The target is a G-D-S-L family lipolytic protein from Bacteroidota.

Target sequence: MKYNRLIAFILFLAFHFPVLAQENEHHFANAIREFREIDKTNPPKPGSVLFIGSSSFTIWTDLEKYFPDIDIINRAFGGSTLSDQIYFAGDVVFPYLPRQIVIYCGENDLAFDDQLTTDEVFERFLTLYKIIRSELPDVSVLYVSMKPSPDRWHLAERFYEANRRIQRFIDEEQSLIYIDIWDSMLDSNGNPDPSLFLEDMLHMNEKGYDIWKKALEDKLIK

Starting nanobody, numbered sequentially along its chain: QVQLQESGGGLVQPGGSLRLSCAASGSIFDIYPMGWYRQAPGKQREQVATITSGGITNYADSVKGRFTISRDNAKNTVYLQMNSLKPEDTAVYYCNAKAFTGRGDMEESWGQGTQVTVSS

The predicted pose of the binder on its target:
């Protein structure tokens, strides 16, 4: 009777070992699997303009309607950081063979970690850029500056400083263009214009996206 | 999927106080607004108070000065302190949250509701 209970316990643990031995998945692994399912049923065109980054691109669900003459692939996933973009570059960038990449990311890095410095955010951006350039030597890259928002205005100095660091690097790089939306999203008093945002005062409404459209429209490759 | 669990409702006399709590769980990120809504019998659900992840609050005119919303982002929990309660505050109170899932989609979720009864 003791041996039967021990054997059953061992067999029970053995049947659960695949579950227990399953590595900790990245918390965005499901988002990546969803992109792969979309690609199977609706294969993207090679050489499209690829949008990557966080929720400001994720919730821009009608993005293609803002740029109707451009083949666009949106592979942004909400809540993501530059570290997530680095981790998943092989999944959300390289398979698409894009002619141009538009990046919006870095805001969450600073918002989720109050100990993260602007130099460290810049190094994450630089790491992502170098990975992209190494695999896609000739790809055009646009970086959209982190936005001012009422919900995150307490982070404004860190966002602005990180934006300036990134811009200074970009100004010295060919095939890398800085898209500055900061001033266009402020009101006449220099505060974030709340009329550009949804109820959460963080994510944009159509008026906010109209500003981003104007900033991008002459920089996207047809 | 986001799951919301309310607590803290009950029966109270006019002029009394209650504190509601709502905890969010599941595969979510805590960067989005949470709020409280209420529905009295035979009436439409109405917004009571909302709070963004950065602490920006909004209140219905009927509760300003009496109710205070607050949140603990580390616990994904929102609170509603209800003071100077009136019979008109009698309703089922619902927690609401908008969150991105691990897939990156935005989802809106509602709790089951908690009864607040203010009897004279």

All structures and binding outcomes described here are computed predictions, not laboratory measurements.

## Lys98 to Ser

For binding to the target, Lys98 to Ser is predicted to be detrimental. In the starting nanobody, this CDR3 lysine forms a salt bridge with the target's Glu199. Serine is short and uncharged, so losing that pairing is a plausible cause, although the variant cannot be placed reliably on the target. The starting design remains the template, the best design so far and the basis for the next edit.

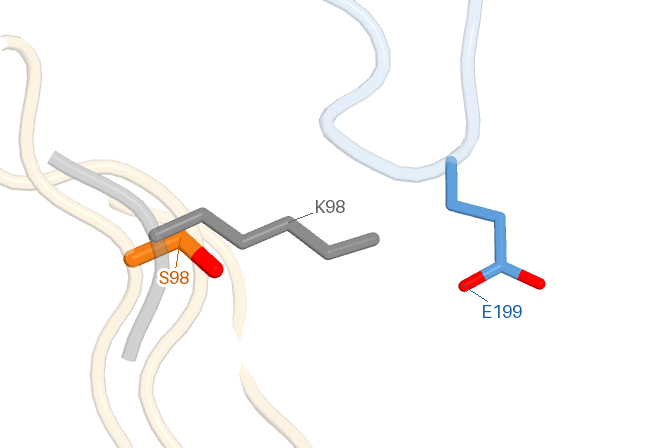
Lys98 to Ser beside the target's Glu199, with the old side chain in gray, the new one in orange and the target in blue. Here and below, any dashes link polar atoms that lie close in one sampled model; a bond that most other predictions lack is treated as absent in the text.

## Tyr32 to Gln

Changing Tyr32 to Gln brings a predicted gain in complex formation. This CDR1 position rests against the target's His203 with either side chain. A slimmer, flexible amide may suit the polar surroundings better than an aromatic ring, but the contacts themselves do not explain the gain. Gln32 enters the template.

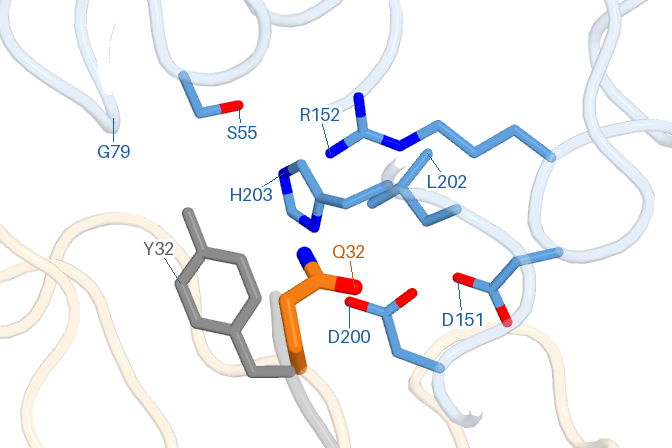
Tyr32 to Gln among target residues including Asp151, Asp200 and His203.

## Gly102 to Ala

Grafting Gly102 to Ala onto the template loosens its modelled grip on the target. The CDR3 glycine makes a main-chain hydrogen bond with the backbone of the target's Ala31, whereas alanine only grazes Ala31 and Thr58. The binder's Gly104 and Phe100 both lose their hold on target Gly78, and its Gln32 moves from target His203 to Asp200. One added methyl group apparently disturbs the fit of the loop, and glycine stays.

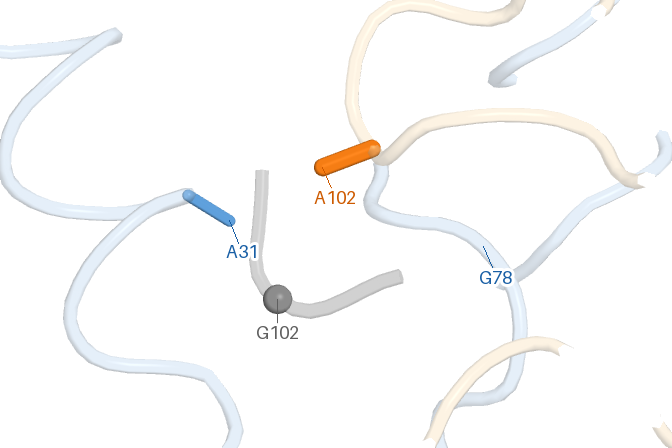
Gly102 to Ala near the target's Ala31 and Gly78, with the old binder laid onto the new pose.

## Asp30 to Phe with Gly104 to Arg

Together, Asp30 to Phe and Gly104 to Arg are strongly detrimental to predicted binding. In the template, Asp30 of CDR1 lies against the target's Phe112 and forms a salt bridge with its Arg152, while Gly104 of CDR3 bonds backbone to backbone with target Gly78. The variant has no dependable modelled arrangement. Lost charge pairing or a crowded loop could be responsible, but the two edits cannot be judged separately. Neither is kept.

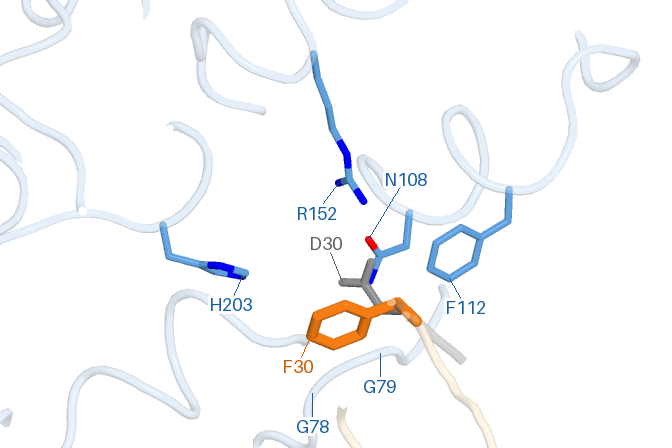
Asp30 to Phe near the target's Phe112 and Arg152, with the variant laid onto the template's pose.

## Gly55 to Phe

Changing Gly55 to Phe makes essentially no difference to computed complex formation. This CDR2 position only brushes the target's Asp151, and the large ring finds nothing more to rest on. Elsewhere, the binder's Gln32 trades its contact with target His203 for a hydrogen bond to Asp151, and the binder's Pro33 parts from target Asp200. These shifts may offset one another. The template keeps Gly55.

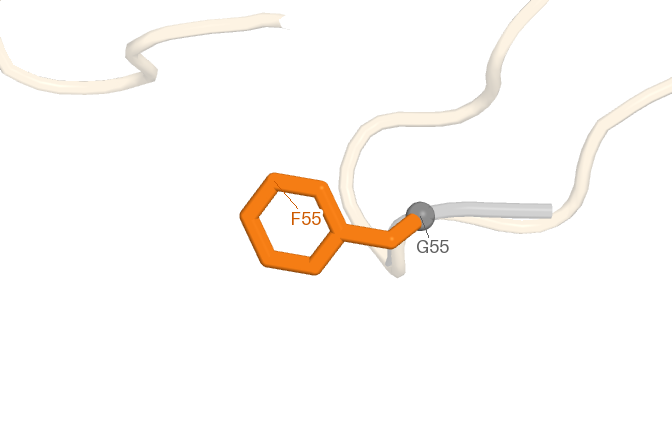
Gly55 to Phe, with no target residue close enough to be drawn.

## Asp30 to Phe with Arg103 to Pro

Introducing Asp30 to Phe and Arg103 to Pro greatly weakens the template's predicted hold. The edits remove the charges behind two salt bridges, from binder Asp30 to target Arg152 and from binder Arg103 to target Glu34. Proline also restricts the backbone, here between two CDR3 glycines that hydrogen-bond to the target. Either edit could do the damage, and no trustworthy pose emerges to clarify the matter. Both are set aside.

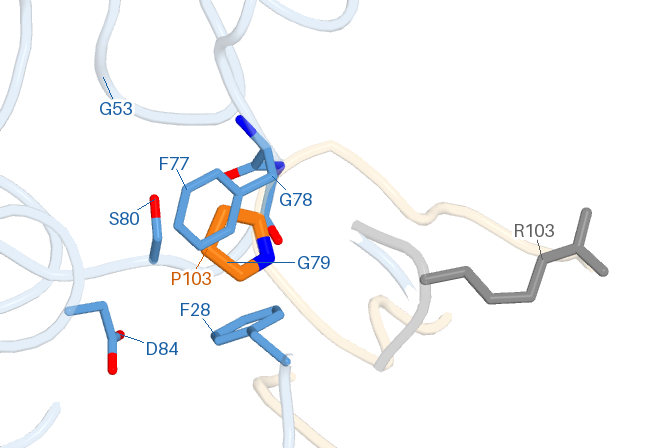
Arg103 to Pro with target residues including Phe28, Phe77 and Gly78, the variant being laid onto the template's pose.

## Ile56 to Asn

Ile56 to Asn is expected to be detrimental to binding. The CDR2 isoleucine nestles against the target's Pro150 and Met201, both nonpolar, while asparagine makes only glancing contact with these and with Asp151. The binder's Gln32 and Pro33 also lose their respective contacts with target His203 and Asp200. A polar amide is probably a poor partner for this greasy patch, and Ile56 stays.

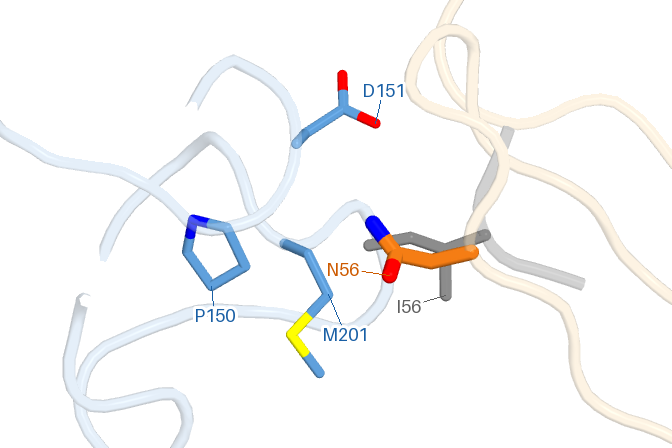
Ile56 to Asn beside the target's Pro150, Asp151 and Met201.

## Thr101 to Val

The computed consequence of Thr101 to Val is a loss in complex formation. The CDR3 threonine only skims the target's Phe28 and Gly78, and valine, with a methyl in place of the hydroxyl, holds no lasting contact. Yet the whole binder shifts. Its Phe29 leaves target His27 and Phe28 for Gly78, its Asp30 leaves target Phe112 for His203, and its Gln32 meets target Asp200. The hydroxyl may help shape the loop, though the contacts do not establish this. Thr101 is retained.

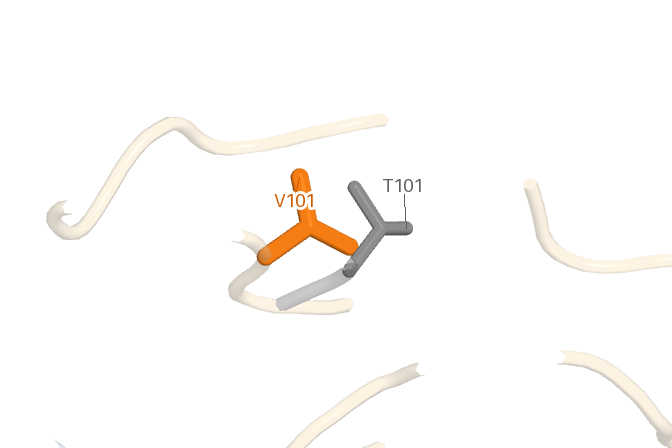
Thr101 to Val, with the old binder laid onto the new pose and no target residue near enough to be drawn.

## Phe29 to Leu

Placing Phe29 to Leu on the template leaves its predicted grip about the same. Leucine sits against the target's His27 and Phe28 just as the CDR1 phenylalanine does, which suggests that hydrophobic bulk suffices here without an aromatic ring. The template keeps Phe29.

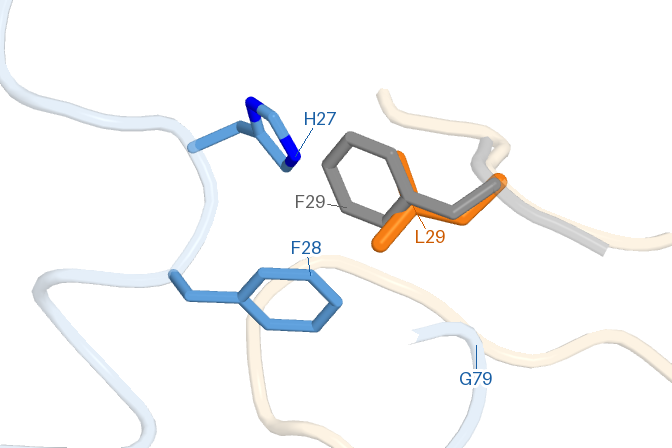
Phe29 to Leu beside the target's His27, Phe28 and Gly79.

## Phe100 to Tyr with Gly104 to Asp

For modelled binding, the combination of Phe100 to Tyr and Gly104 to Asp is severely detrimental. Phe100 of CDR3 is bedded against the target's Ser55, Ile59, Gly78, Gly79 and His203. The variant docks differently, with Tyr100 against target Ile59, Leu198 and Asp200, while Asp104 finds no stable partner to replace glycine's backbone bond to target Gly78. The site may lack room for the hydroxyl, the carboxylate or both. Neither edit is carried forward.

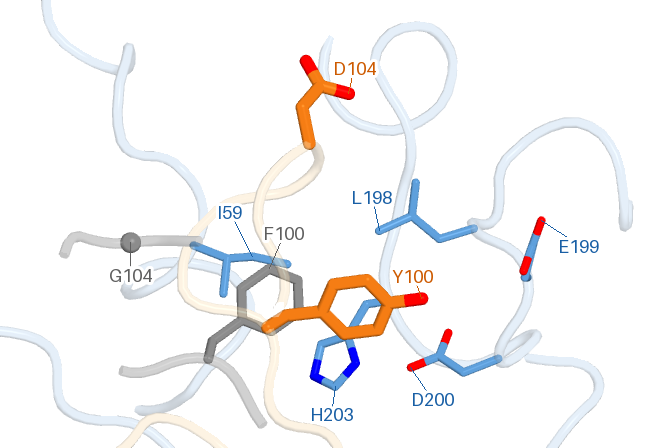
Phe100 to Tyr and Gly104 to Asp with target residues including Ile59, Leu198 and Asp200, the old binder being laid onto the new pose.

## Ile56 to Ser

Changing Ile56 to Ser causes a large predicted loss in complex formation. Where isoleucine covers the target's Pro150 and Met201, the small, polar serine makes no persistent contact. Taken with the asparagine variant, this suggests that the position needs both reach and nonpolar surface. The template is unchanged.

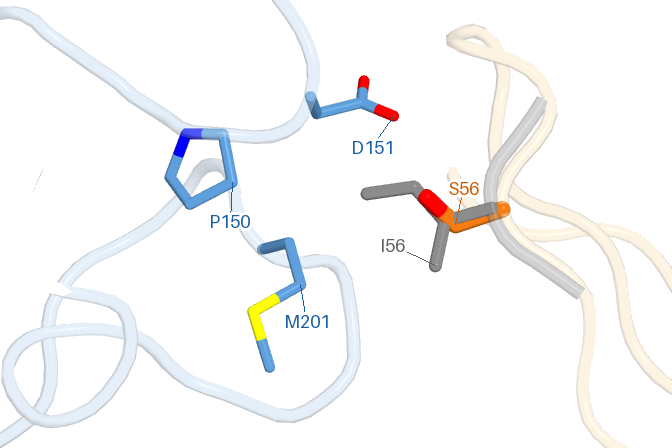
Ile56 to Ser, shown with the target's Pro150, Asp151 and Met201.

## Asp30 to Trp

Grafting Asp30 to Trp onto the template greatly loosens its computed grip. Tryptophan still leans on the target's Phe112 but cannot form the salt bridge with Arg152. The binder's Gln32, Phe100 and Gly102 also lose their respective contacts with target His203, Gly78 and Ala31. This single edit shows that position 30 matters in its own right, probably through charge, compact size or both, in keeping with the two variants containing Phe30. Asp30 stays.

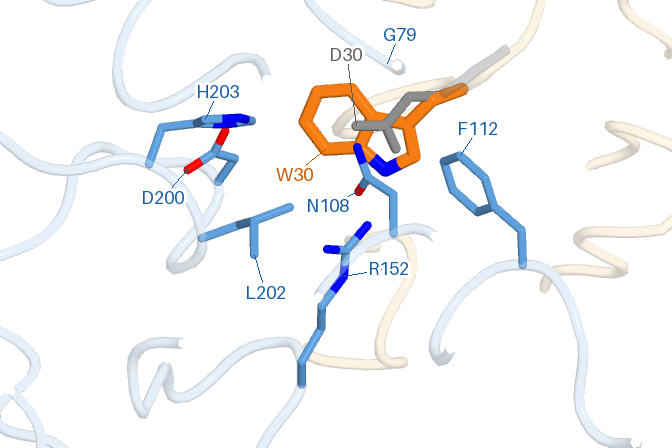
Asp30 to Trp among target residues including Phe112, Arg152 and His203.

## Pro33 to Leu

For binding to the target, Pro33 to Leu is predicted to be beneficial. The CDR1 proline contacts the target's Asp200, and the longer leucine reaches Glu199 as well. Acidic residues have methylene groups against which a nonpolar side chain can settle, and this wider contact seems to outweigh a lost hydrogen bond between binder Ser53 and target Asp151. Leu33 joins Gln32 in the template.

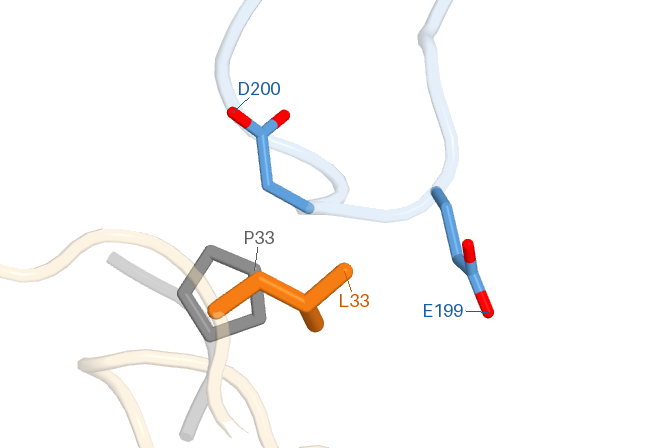
Pro33 to Leu beside the target's Glu199 and Asp200.

## Ser53 to Asn with Ile56 to Phe

Combining Ser53 to Asn with Ile56 to Phe yields a gain in modelled complex formation. Of these CDR2 positions, 53 remains only lightly in touch with the target's Asp151, whereas Phe56 keeps isoleucine's contacts with target Pro150 and Met201 and extends over Asp151. The broad ring fits the apparent preference for nonpolar surface here, but neither edit is tested alone, so the gain belongs to the pair. Both enter the template.

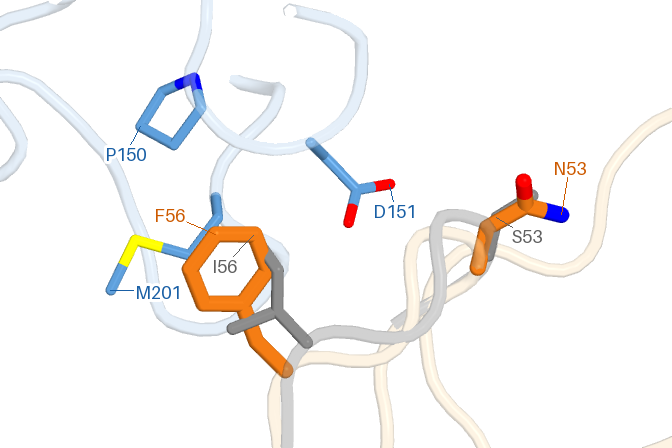
Ile56 to Phe and Ser53 to Asn beside the target's Pro150, Asp151 and Met201.

## Asn53 to Tyr

Adding Asn53 to Tyr leaves the template's expected grip essentially unchanged. Like asparagine, tyrosine merely grazes the target's Asp151, so the extra bulk appears to be accommodated without being used. Asn53 stays.

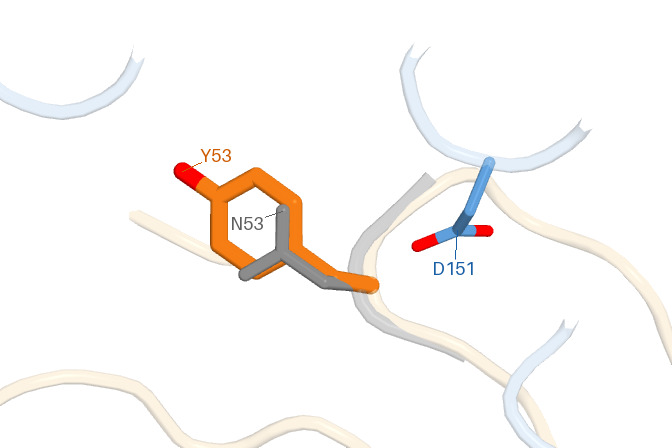
Asn53 to Tyr beside the target's Asp151.

## What the target asks of a binder

The best design carries Tyr32 to Gln, Pro33 to Leu, Ser53 to Asn and Ile56 to Phe. It is predicted to bind far better than the starting nanobody, and its interface is modelled with confidence.

Final sequence: QVQLQESGGGLVQPGGSLRLSCAASGSIFDIQLMGWYRQAPGKQREQVATITNGGFTNYADSVKGRFTISRDNAKNTVYLQMNSLKPEDTAVYYCNAKAFTGRGDMEESWGQGTQVTVSS

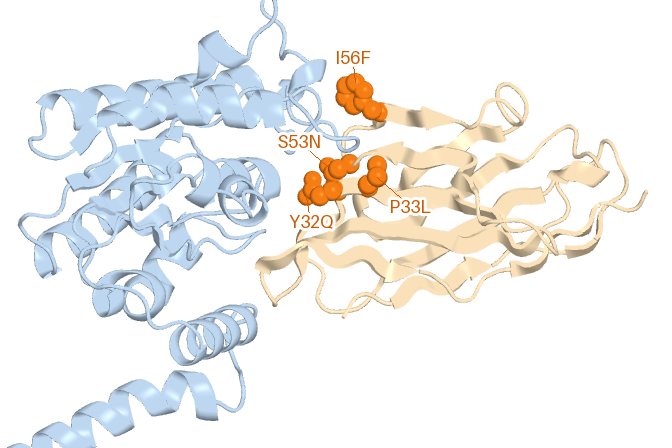
The whole final complex, with the target in pale blue, the binder in pale orange and the side chains that differ from the start as orange spheres.

In CDR1, the predictions favor a hydrophobic residue at 29 against the target's His27 and Phe28, and aspartate at 30 to pair with its Arg152. They prefer glutamine to tyrosine at 32, beside target Asp200 and His203, and leucine to proline at 33, against target Glu199. In CDR2, they favor a sizeable nonpolar side chain at 56 over target Pro150 and Met201, while position 53 appears tolerant. The binder's Thr52 and Gly54 hydrogen-bond to target Asp151, and its Thr50 to target Glu199, though no variant tests these three.

In CDR3, the predictions favor the original loop: Phe100 against target Ser55, Ile59, Gly78 and His203, threonine at 101, glycines at 102 and 104 for backbone bonds, and Arg103 paired with target Glu34. The evidence for 100, 103 and 104 comes only from contacts and paired edits. Lysine is preferred to serine at 98 in the starting design, although its salt bridge is not among the final contacts. The binder's Asp105 lies near the like-charged target Glu34, a possible repulsion that remains untested.

The changes that the predictions advise against are bulky aromatics at 30, small polar residues at 56, and edits that disturb the seating of CDR3, even by a single methyl group.